A minibinder against an Achromobacter recombinase

The binder covers a largely helical surface of a recombinase from Achromobacter, where leucine, methionine, phenylalanine and alanine side chains lie among several arginines. It is a minibinder of 87 residues and meets this surface with its third, fourth and fifth helices. The structures and binding outcomes described here all come from a model that predicts structure, and none has been measured.

Target sequence: MKGKPRTAVERRFHDLLCSVVGCAACRFGHSVVTHHVSVHHMRGRTRPGVQFFVLPLCAGHHQKGTGASWMKSVHEDKAEFVTRYGTQEHLLRLCVMFVLARGHNVPDAALCAAGIDPQVAAAALAMRQEGEGGAS

Starting binder sequence: MKEKKEKIIKKLKYIYKELKKMDGLSEKEKREFMKKLLSKEDIAESLKEMLYNFPEEFIQFLWSVEKKMSDEGYDLFLDKLFKKLFK

In silico complex, binder last:
Amino acid sequence: MKGKPRTAVERRFHDLLCSVVGCAACRFGHSVVTHHVSVHHMRGRTRPGVQFFVLPLCAGHHQKGTGASWMKSVHEDKAEFVTRYGTQEHLLRLCVMFVLARGHNVPDAALCAAGIDPQVAAAALAMRQEGEGGAS
Amino acid sequence: MKEKKEKIIKKLKYIYKELKKMDGLSEKEKREFMKKLLSKEDIAESLKEMLYNFPEEFIQFLWSVEKKMSDEGYDLFLDKLFKKLFK
């Protein structure tokens, strides 16, 4: 594959998305959970930080669709994908929020890509851990 | 912008007051309470606004709910919430 190998931080973020969220379009758009997904790059592969502008998508939503008329793949028809599932930026924010909501750490670069201040996320996590440690 | 934030802060005060009502409820009662709270249209709209424009307040709200529910109850709450936030 062309381009640089993923860093450990980038790989962990991609693994979190795939394992925690699964297909973002299935989960948020159809209330269906599937973890049979791959990583879609929203901004190509050559710009700085591209590995944090990503969505976990199943084959039907990522590549050319299966046979299901209700699925629109982002590579087949981006405009229809956005019409049915929202902007890719909206979906990224939902994914990162969902991962945070499930108690996982999200790297600062991914938080920034989703429009979340890393200092506020860290402060909220510290408060959450204090409640856990302080209460018996 | 300033007016929108003040409106959200007022809604959060109401929501946190409602969340205190779960203290002392059984886990089954807490799940039903949260289901009813999320069914209110003004609550759902305020949470959508927080997700898009006030993500820090949104995160803090989520973890405040986590502290009041079991792991299983919180997972069910998240599924319902994110379904409503997506539309």

Each candidate is made from the parent, meaning the best design up to that point, and is compared with it. The starting binder is the first parent. All changes are in the binder.

1. With E56→Q/F58→N, predicted binding is about the same. Both positions lie in helix 4 and keep their partners: Q56 rests against target V120, and N58 against target M97. Binder Y52 adds a backbone hydrogen bond to target R93. Neither the charge at 56 nor the ring at 58 appears essential, although opposing effects could cancel. The parent stays.

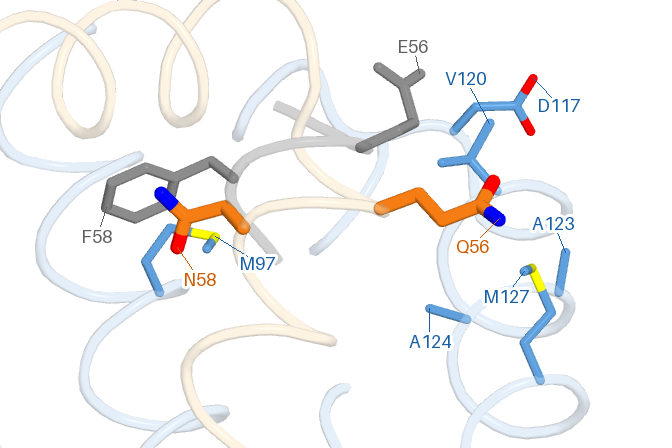
E56→Q/F58→N near target M97, V120 and A124, with old side chains gray, new ones orange and target residues blue, as in all the close-ups. Throughout, dashed lines are the polar contacts of just the one model drawn; the text follows the consensus of the predictions, so the two can differ.

2. The candidate F58→W/F86→W is predicted to bind more weakly. W58 lies on target M97 as the phenylalanine does. At the end of helix 5, W86 keeps target F28, G29 and Y85, reaches R84 and hydrogen bonds to the F28 backbone. The added contacts do not explain the setback, which could come from either tryptophan. Both are discarded.

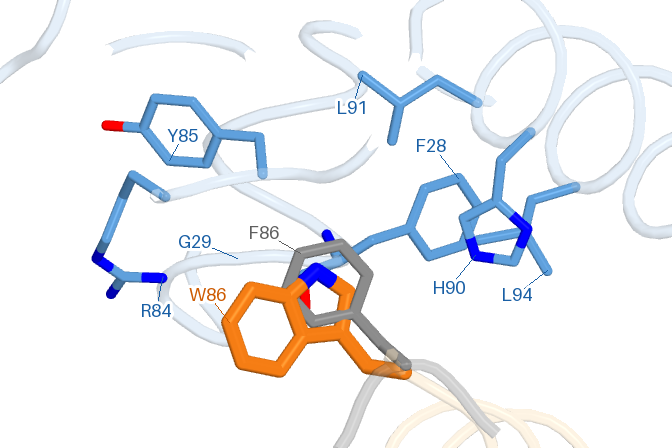
F86→W beside target F28, G29, R84 and Y85.

3. Under Y74→G/F82→Q, the modelled interaction gets far weaker, and the binder has no reliable placement. In the parent's helix 5, Y74 hydrogen bonds to the backbone of target A101, while F82 sits among target F28, L94, M97 and F98. Glycine removes the bonding group and tends to loosen helices, and glutamine offers an amide to a nonpolar cluster. Either could be costly, and neither is kept.

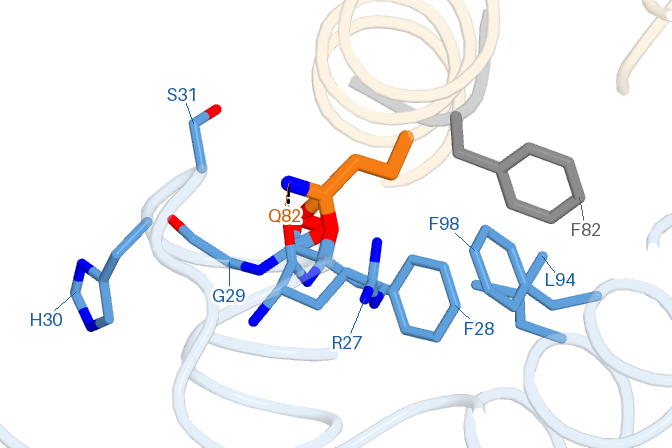
F82→Q with target F28, L94 and F98.

4. Y52→E/F82→S is predicted to impair binding severely, leaving the arrangement of the complex uncertain. The parent's Y52, in helix 3, lies against target H90 and hydrogen bonds to it. Serine at 82 is probably too small and polar to stand in for a ring among the target's hydrophobic residues, but the glutamate may share the blame. The pair is dropped.

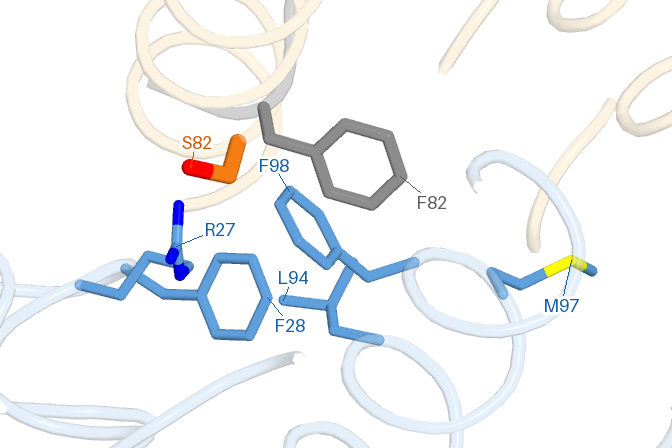
F82→S with target F28, L94, M97 and F98.

5. L78→F comes out far behind in the prediction. The parent's leucine, in helix 5, fits against target A101 and R102, whereas the model cannot place the phenylalanine variant with any assurance. Both residues are hydrophobic, so shape is the likely problem: a broad, rigid ring may not fit the space that leucine occupies. L78 is retained.

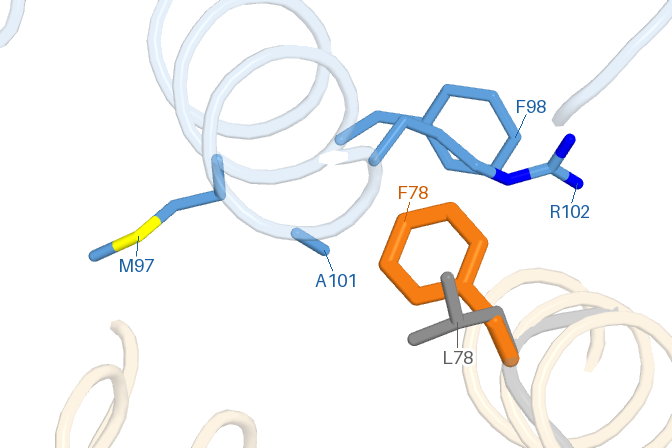
L78→F laid onto the parent's pose, near target F98, A101 and R102.

6. L51→F/F86→N is predicted to boost binding. In helix 3, F51 keeps the leucine's backbone hydrogen bond to target R93 and its contact with M97, and spreads onto R93 and L94. N86 trades packing on target G29 and Y85 for hydrogen bonds to H90 and the Y85 backbone, while touching F28 and L94. Binder Y52 also gains packing and a backbone hydrogen bond with target R93, and binder L85 a backbone hydrogen bond with target H90. Wider nonpolar cover and new polar pairings may both contribute. This candidate becomes the parent.

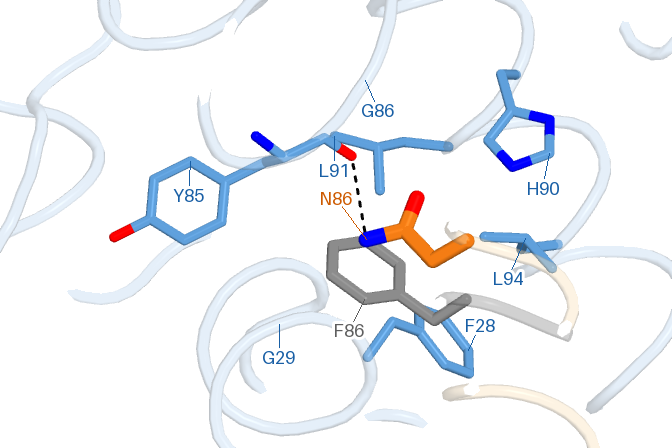
F86→N among target F28, Y85, H90 and L94.

7. Y52→S leaves predicted binding essentially level. Serine gives up the tyrosine's hydrogen bond to target H90 and its packing on H90 and R93, but the backbone hydrogen bond to R93 persists. Binder F51 now touches target H90, perhaps compensating, while binder P55 loses target V120. The tyrosine ring seems dispensable, but with no advantage to serine the parent stands.

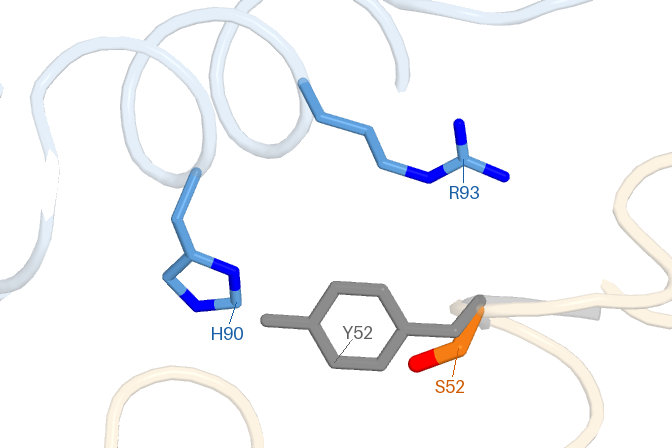
Y52→S next to target H90 and R93.

8. The pair Y74→I/K83→E is predicted to bind far more weakly, and no dependable complex emerges. Isoleucine cannot supply the tyrosine's hydrogen bond to the backbone of target A101. The parent's K83, in helix 5, only grazes target F28 and S31, but reversing its charge could still disturb its surroundings. The effects cannot be separated, and both changes are set aside.

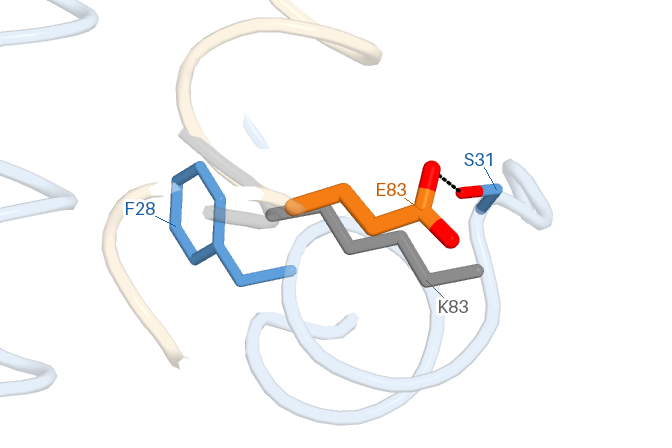
K83→E near target F28 and S31.

9. With E56→L, the modelled interaction gets stronger. The glutamate lies against target V120, whereas the leucine settles on target A124. This stretch of target helix presents small nonpolar side chains, which plausibly suit a hydrocarbon better than a carboxylate that must shed water to approach them. That reading also fits the lack of gain when polar glutamine is tried here. L56 is carried forward.

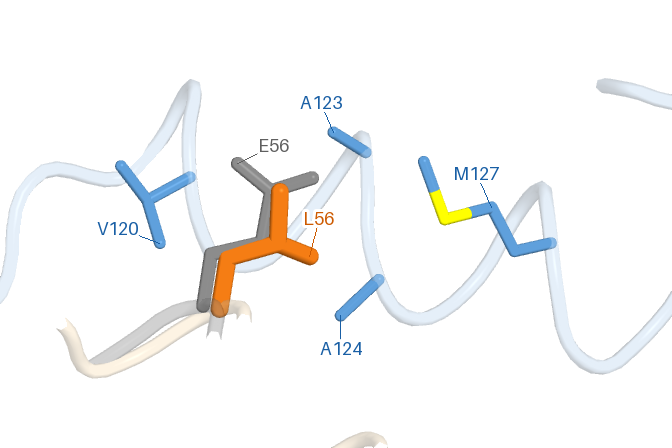
E56→L facing target V120, A123, A124 and M127.

10. F82→Y/L85→F is predicted to diminish binding sharply. Y82 still contacts target F28, L94 and F98, but hydrogen bonds to the M97 backbone instead of packing on that residue. F85 has no lasting contact, whereas the leucine touches target L94 and makes a backbone hydrogen bond to H90. Binder Y52, P55 and N86 lose packing on target R93, V120 and L94 respectively, though binder L56 gains target V120 and binder D75 packs against target R102. The added bulk may shift the binder's seating. Neither change is adopted.

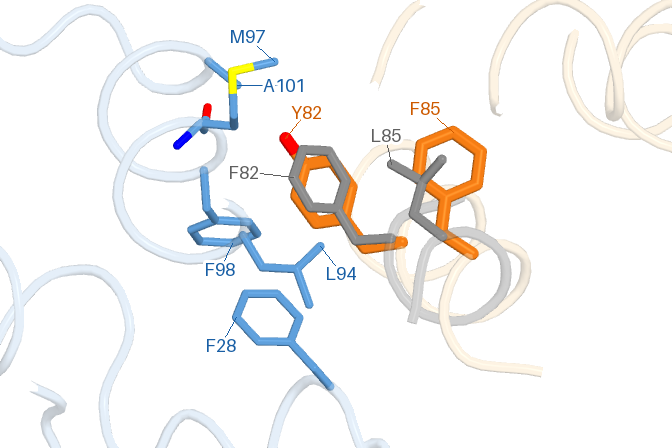
F82→Y/L85→F with target F28, L94, M97 and F98.

11. Y74→F comes out behind in the prediction. Only a hydroxyl is removed, yet the hydrogen bond to the backbone of target A101 goes with it, and the remaining ring makes no persistent contact with the target. Binder L78 also loses its contact with A101. This single change suggests that the hydroxyl holds this part of helix 5 in place, and tyrosine stays.

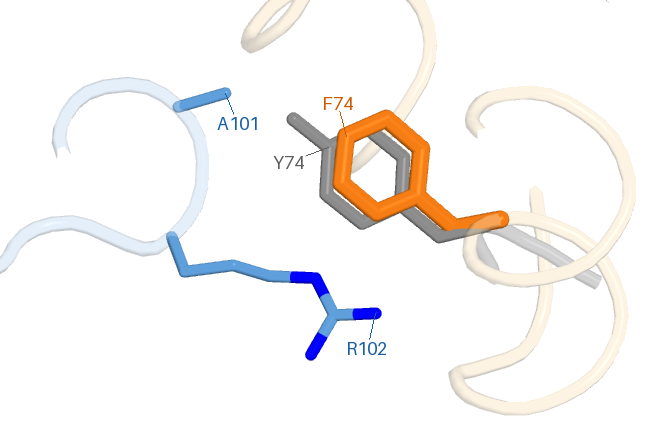
Y74→F beside target A101 and R102.

12. For L78→R/F82→M, predicted binding is much weaker, and the model finds no convincing way to dock the binder. In the parent, these residues together cover target F28, L94, M97, F98, A101 and R102. Arginine would bring a positive charge close to R102 and its nonpolar neighbours, while methionine lacks the flat face of phenylalanine. Either might disrupt the patch, and the parent is unchanged.

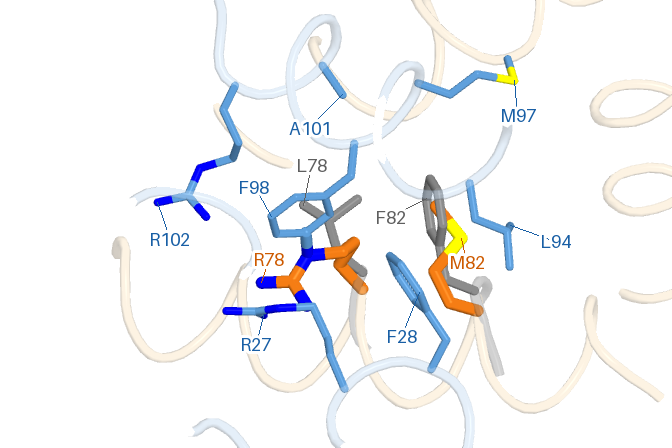
L78→R/F82→M with target F28, F98, A101 and R102.

13. Y52→W makes little difference to predicted binding. Tryptophan keeps the packing on target H90 and R93 and the backbone hydrogen bond to R93, losing the hydrogen bond to H90. Since serine fares similarly, the backbone interaction common to all three residues may matter more than side-chain size. Y52 remains.

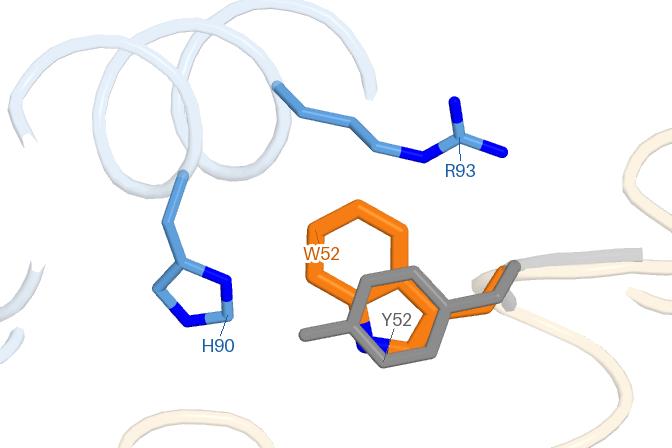
Y52→W against target H90 and R93.

14. F51→Q/Y74→W is predicted to impair binding. Q51 preserves the backbone hydrogen bond to target R93 but loses the ring's packing on R93, L94 and M97. W74 touches target A101 without hydrogen bonding to its backbone. As losing that bond already appears costly in candidate 11, the decline cannot be assigned to position 51 alone. Both changes are rejected.

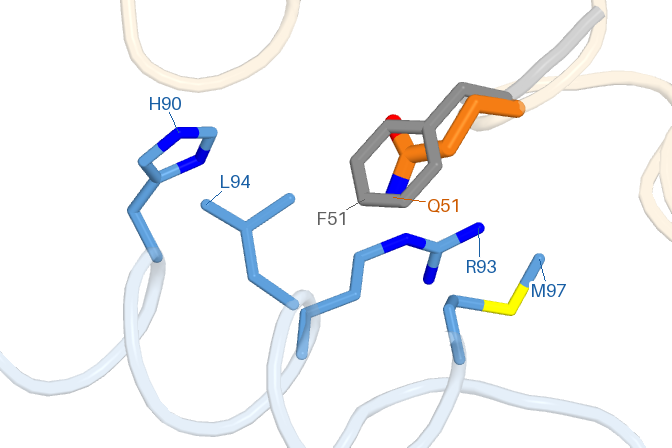
F51→Q near target R93, L94 and M97.

15. F51→V/E66→Q weakens the modelled interaction. Valine still packs and bonds with target R93 but no longer reaches L94 or M97. In helix 4, the salt bridge from E66 to target R128 gives way to a hydrogen bond from neutral glutamine. Binder L85 also loses its backbone hydrogen bond to target H90, while binder L56 picks up target V120. Reduced cover and lost charge pairing are both plausible causes. The parent is kept.

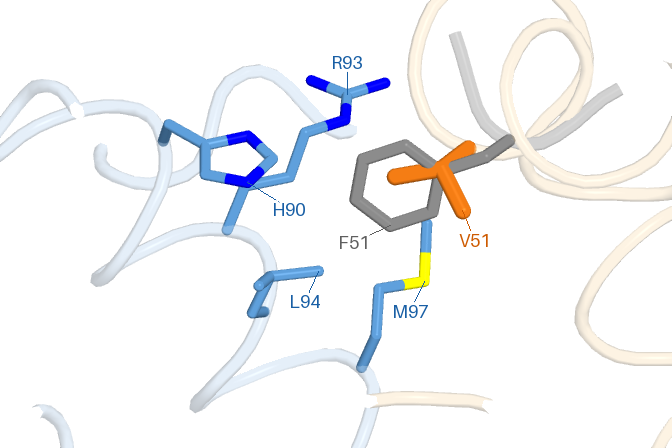
F51→V near target R93, L94 and M97.

16. The candidate I59→L/Q60→I is predicted to bind more tightly. In helix 4, L59 meets the same target residues as the isoleucine: M97, L100 and A124. I60 packs against target M127, which the glutamine scarcely reaches. The new nonpolar contact is an attractive explanation, though leucine also favors helices more than isoleucine does and may fit differently. The two go forward together in the new parent.

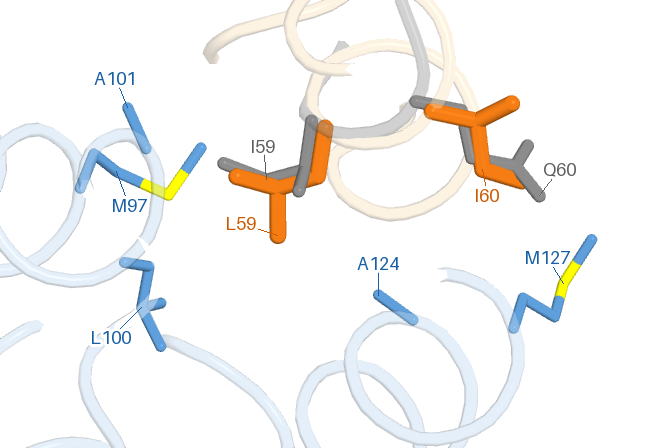
I59→L/Q60→I facing target M97, L100, A124 and M127.

17. L25→F/E66→Q is predicted to diminish binding. Position 25 lies in a binder loop and has no sustained contact with the target as either residue. Q66 again makes a hydrogen bond to target R128 in place of the salt bridge. The lost charge is the visible difference at the interface, although an effect of F25 on the binder's fold cannot be excluded. Neither change is retained.

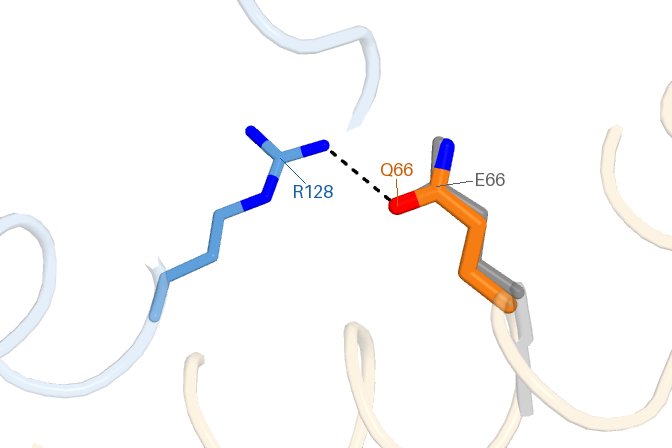
E66→Q opposite target R128.

18. With L56→N, the modelled interaction gets much weaker. The parent's leucine covers target A123 and A124, while asparagine lies against V120 and A124. Binder N86 regains a hydrogen bond to target H90 that is absent in the current parent. A short polar amide probably pays to lose water on this nonpolar surface, and it is also a poor helix former. Leucine stays, in keeping with its predicted advantage over glutamate.

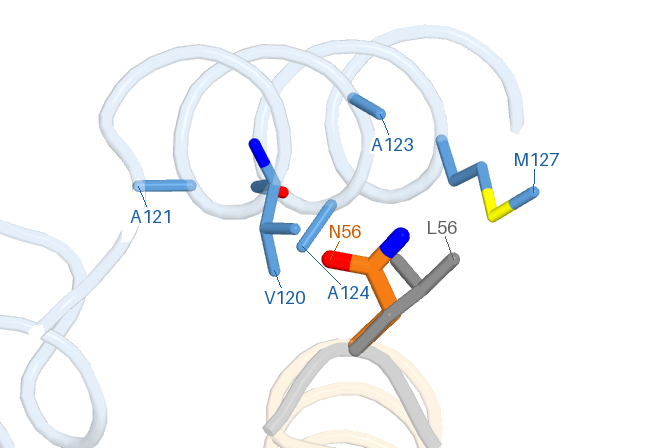
N56 replacing leucine near target V120, A123 and A124.

19. S26→T/E66→Q comes out behind in the prediction. Neither serine nor threonine at this binder loop position stays in touch with the target. Q66 hydrogen bonds to target R128 without the salt bridge, and binder N86 regains its hydrogen bond to target H90. E66→Q is never tried alone, but its predicted decline with three different partners points to the value of the negative charge. The parent stands.

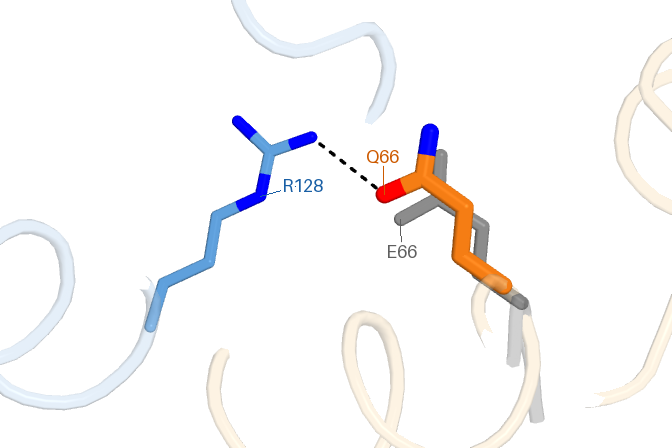
E66→Q beside target R128.

The best design overall is candidate 16, which carries L51→F/E56→L/I59→L/Q60→I/F86→N. It is predicted to bind far more tightly than the starting binder, and its interface is modelled with confidence.

Final binder sequence: MKEKKEKIIKKLKYIYKELKKMDGLSEKEKREFMKKLLSKEDIAESLKEMFYNFPLEFLIFLWSVEKKMSDEGYDLFLDKLFKKLNK

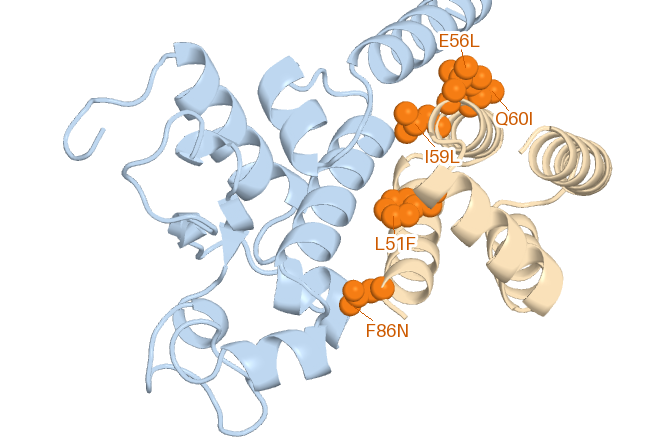
The whole final complex, with the target pale blue, the binder pale orange and the side chains that differ from the start shown as orange spheres.

On this target, the predictions favor a closely fitted hydrophobic centre. Binder L78 covers target F98, A101 and R102, and binder F82 occupies the cluster of target F28, L94, M97 and F98. Every candidate that alters either fares much worse in the model, although only L78→F is tested alone. Along binder helix 4, they favor aliphatic residues: L56 on target A123 and A124 and, as a pair, L59 and I60 across target M97, L100, A124 and M127. Binder F51 over target R93, L94 and M97 is likewise favored jointly with a small polar N86 that bonds to the target backbone.

Around this centre, the predictions favor a tyrosine hydroxyl at binder position 74 for the backbone of target A101, and probably a negative charge at 66 for target R128. Binder W63 against target A124, L125 and R128, and the salt bridges from binder D75 and D79 to target R102 and R27, are present in both the starting and final designs but untested. Position 52 accepts serine or tryptophan with little predicted effect. The predictions argue against polar residues at 56, a ring at 78, departures from phenylalanine at 82 and loss of the hydroxyl at 74.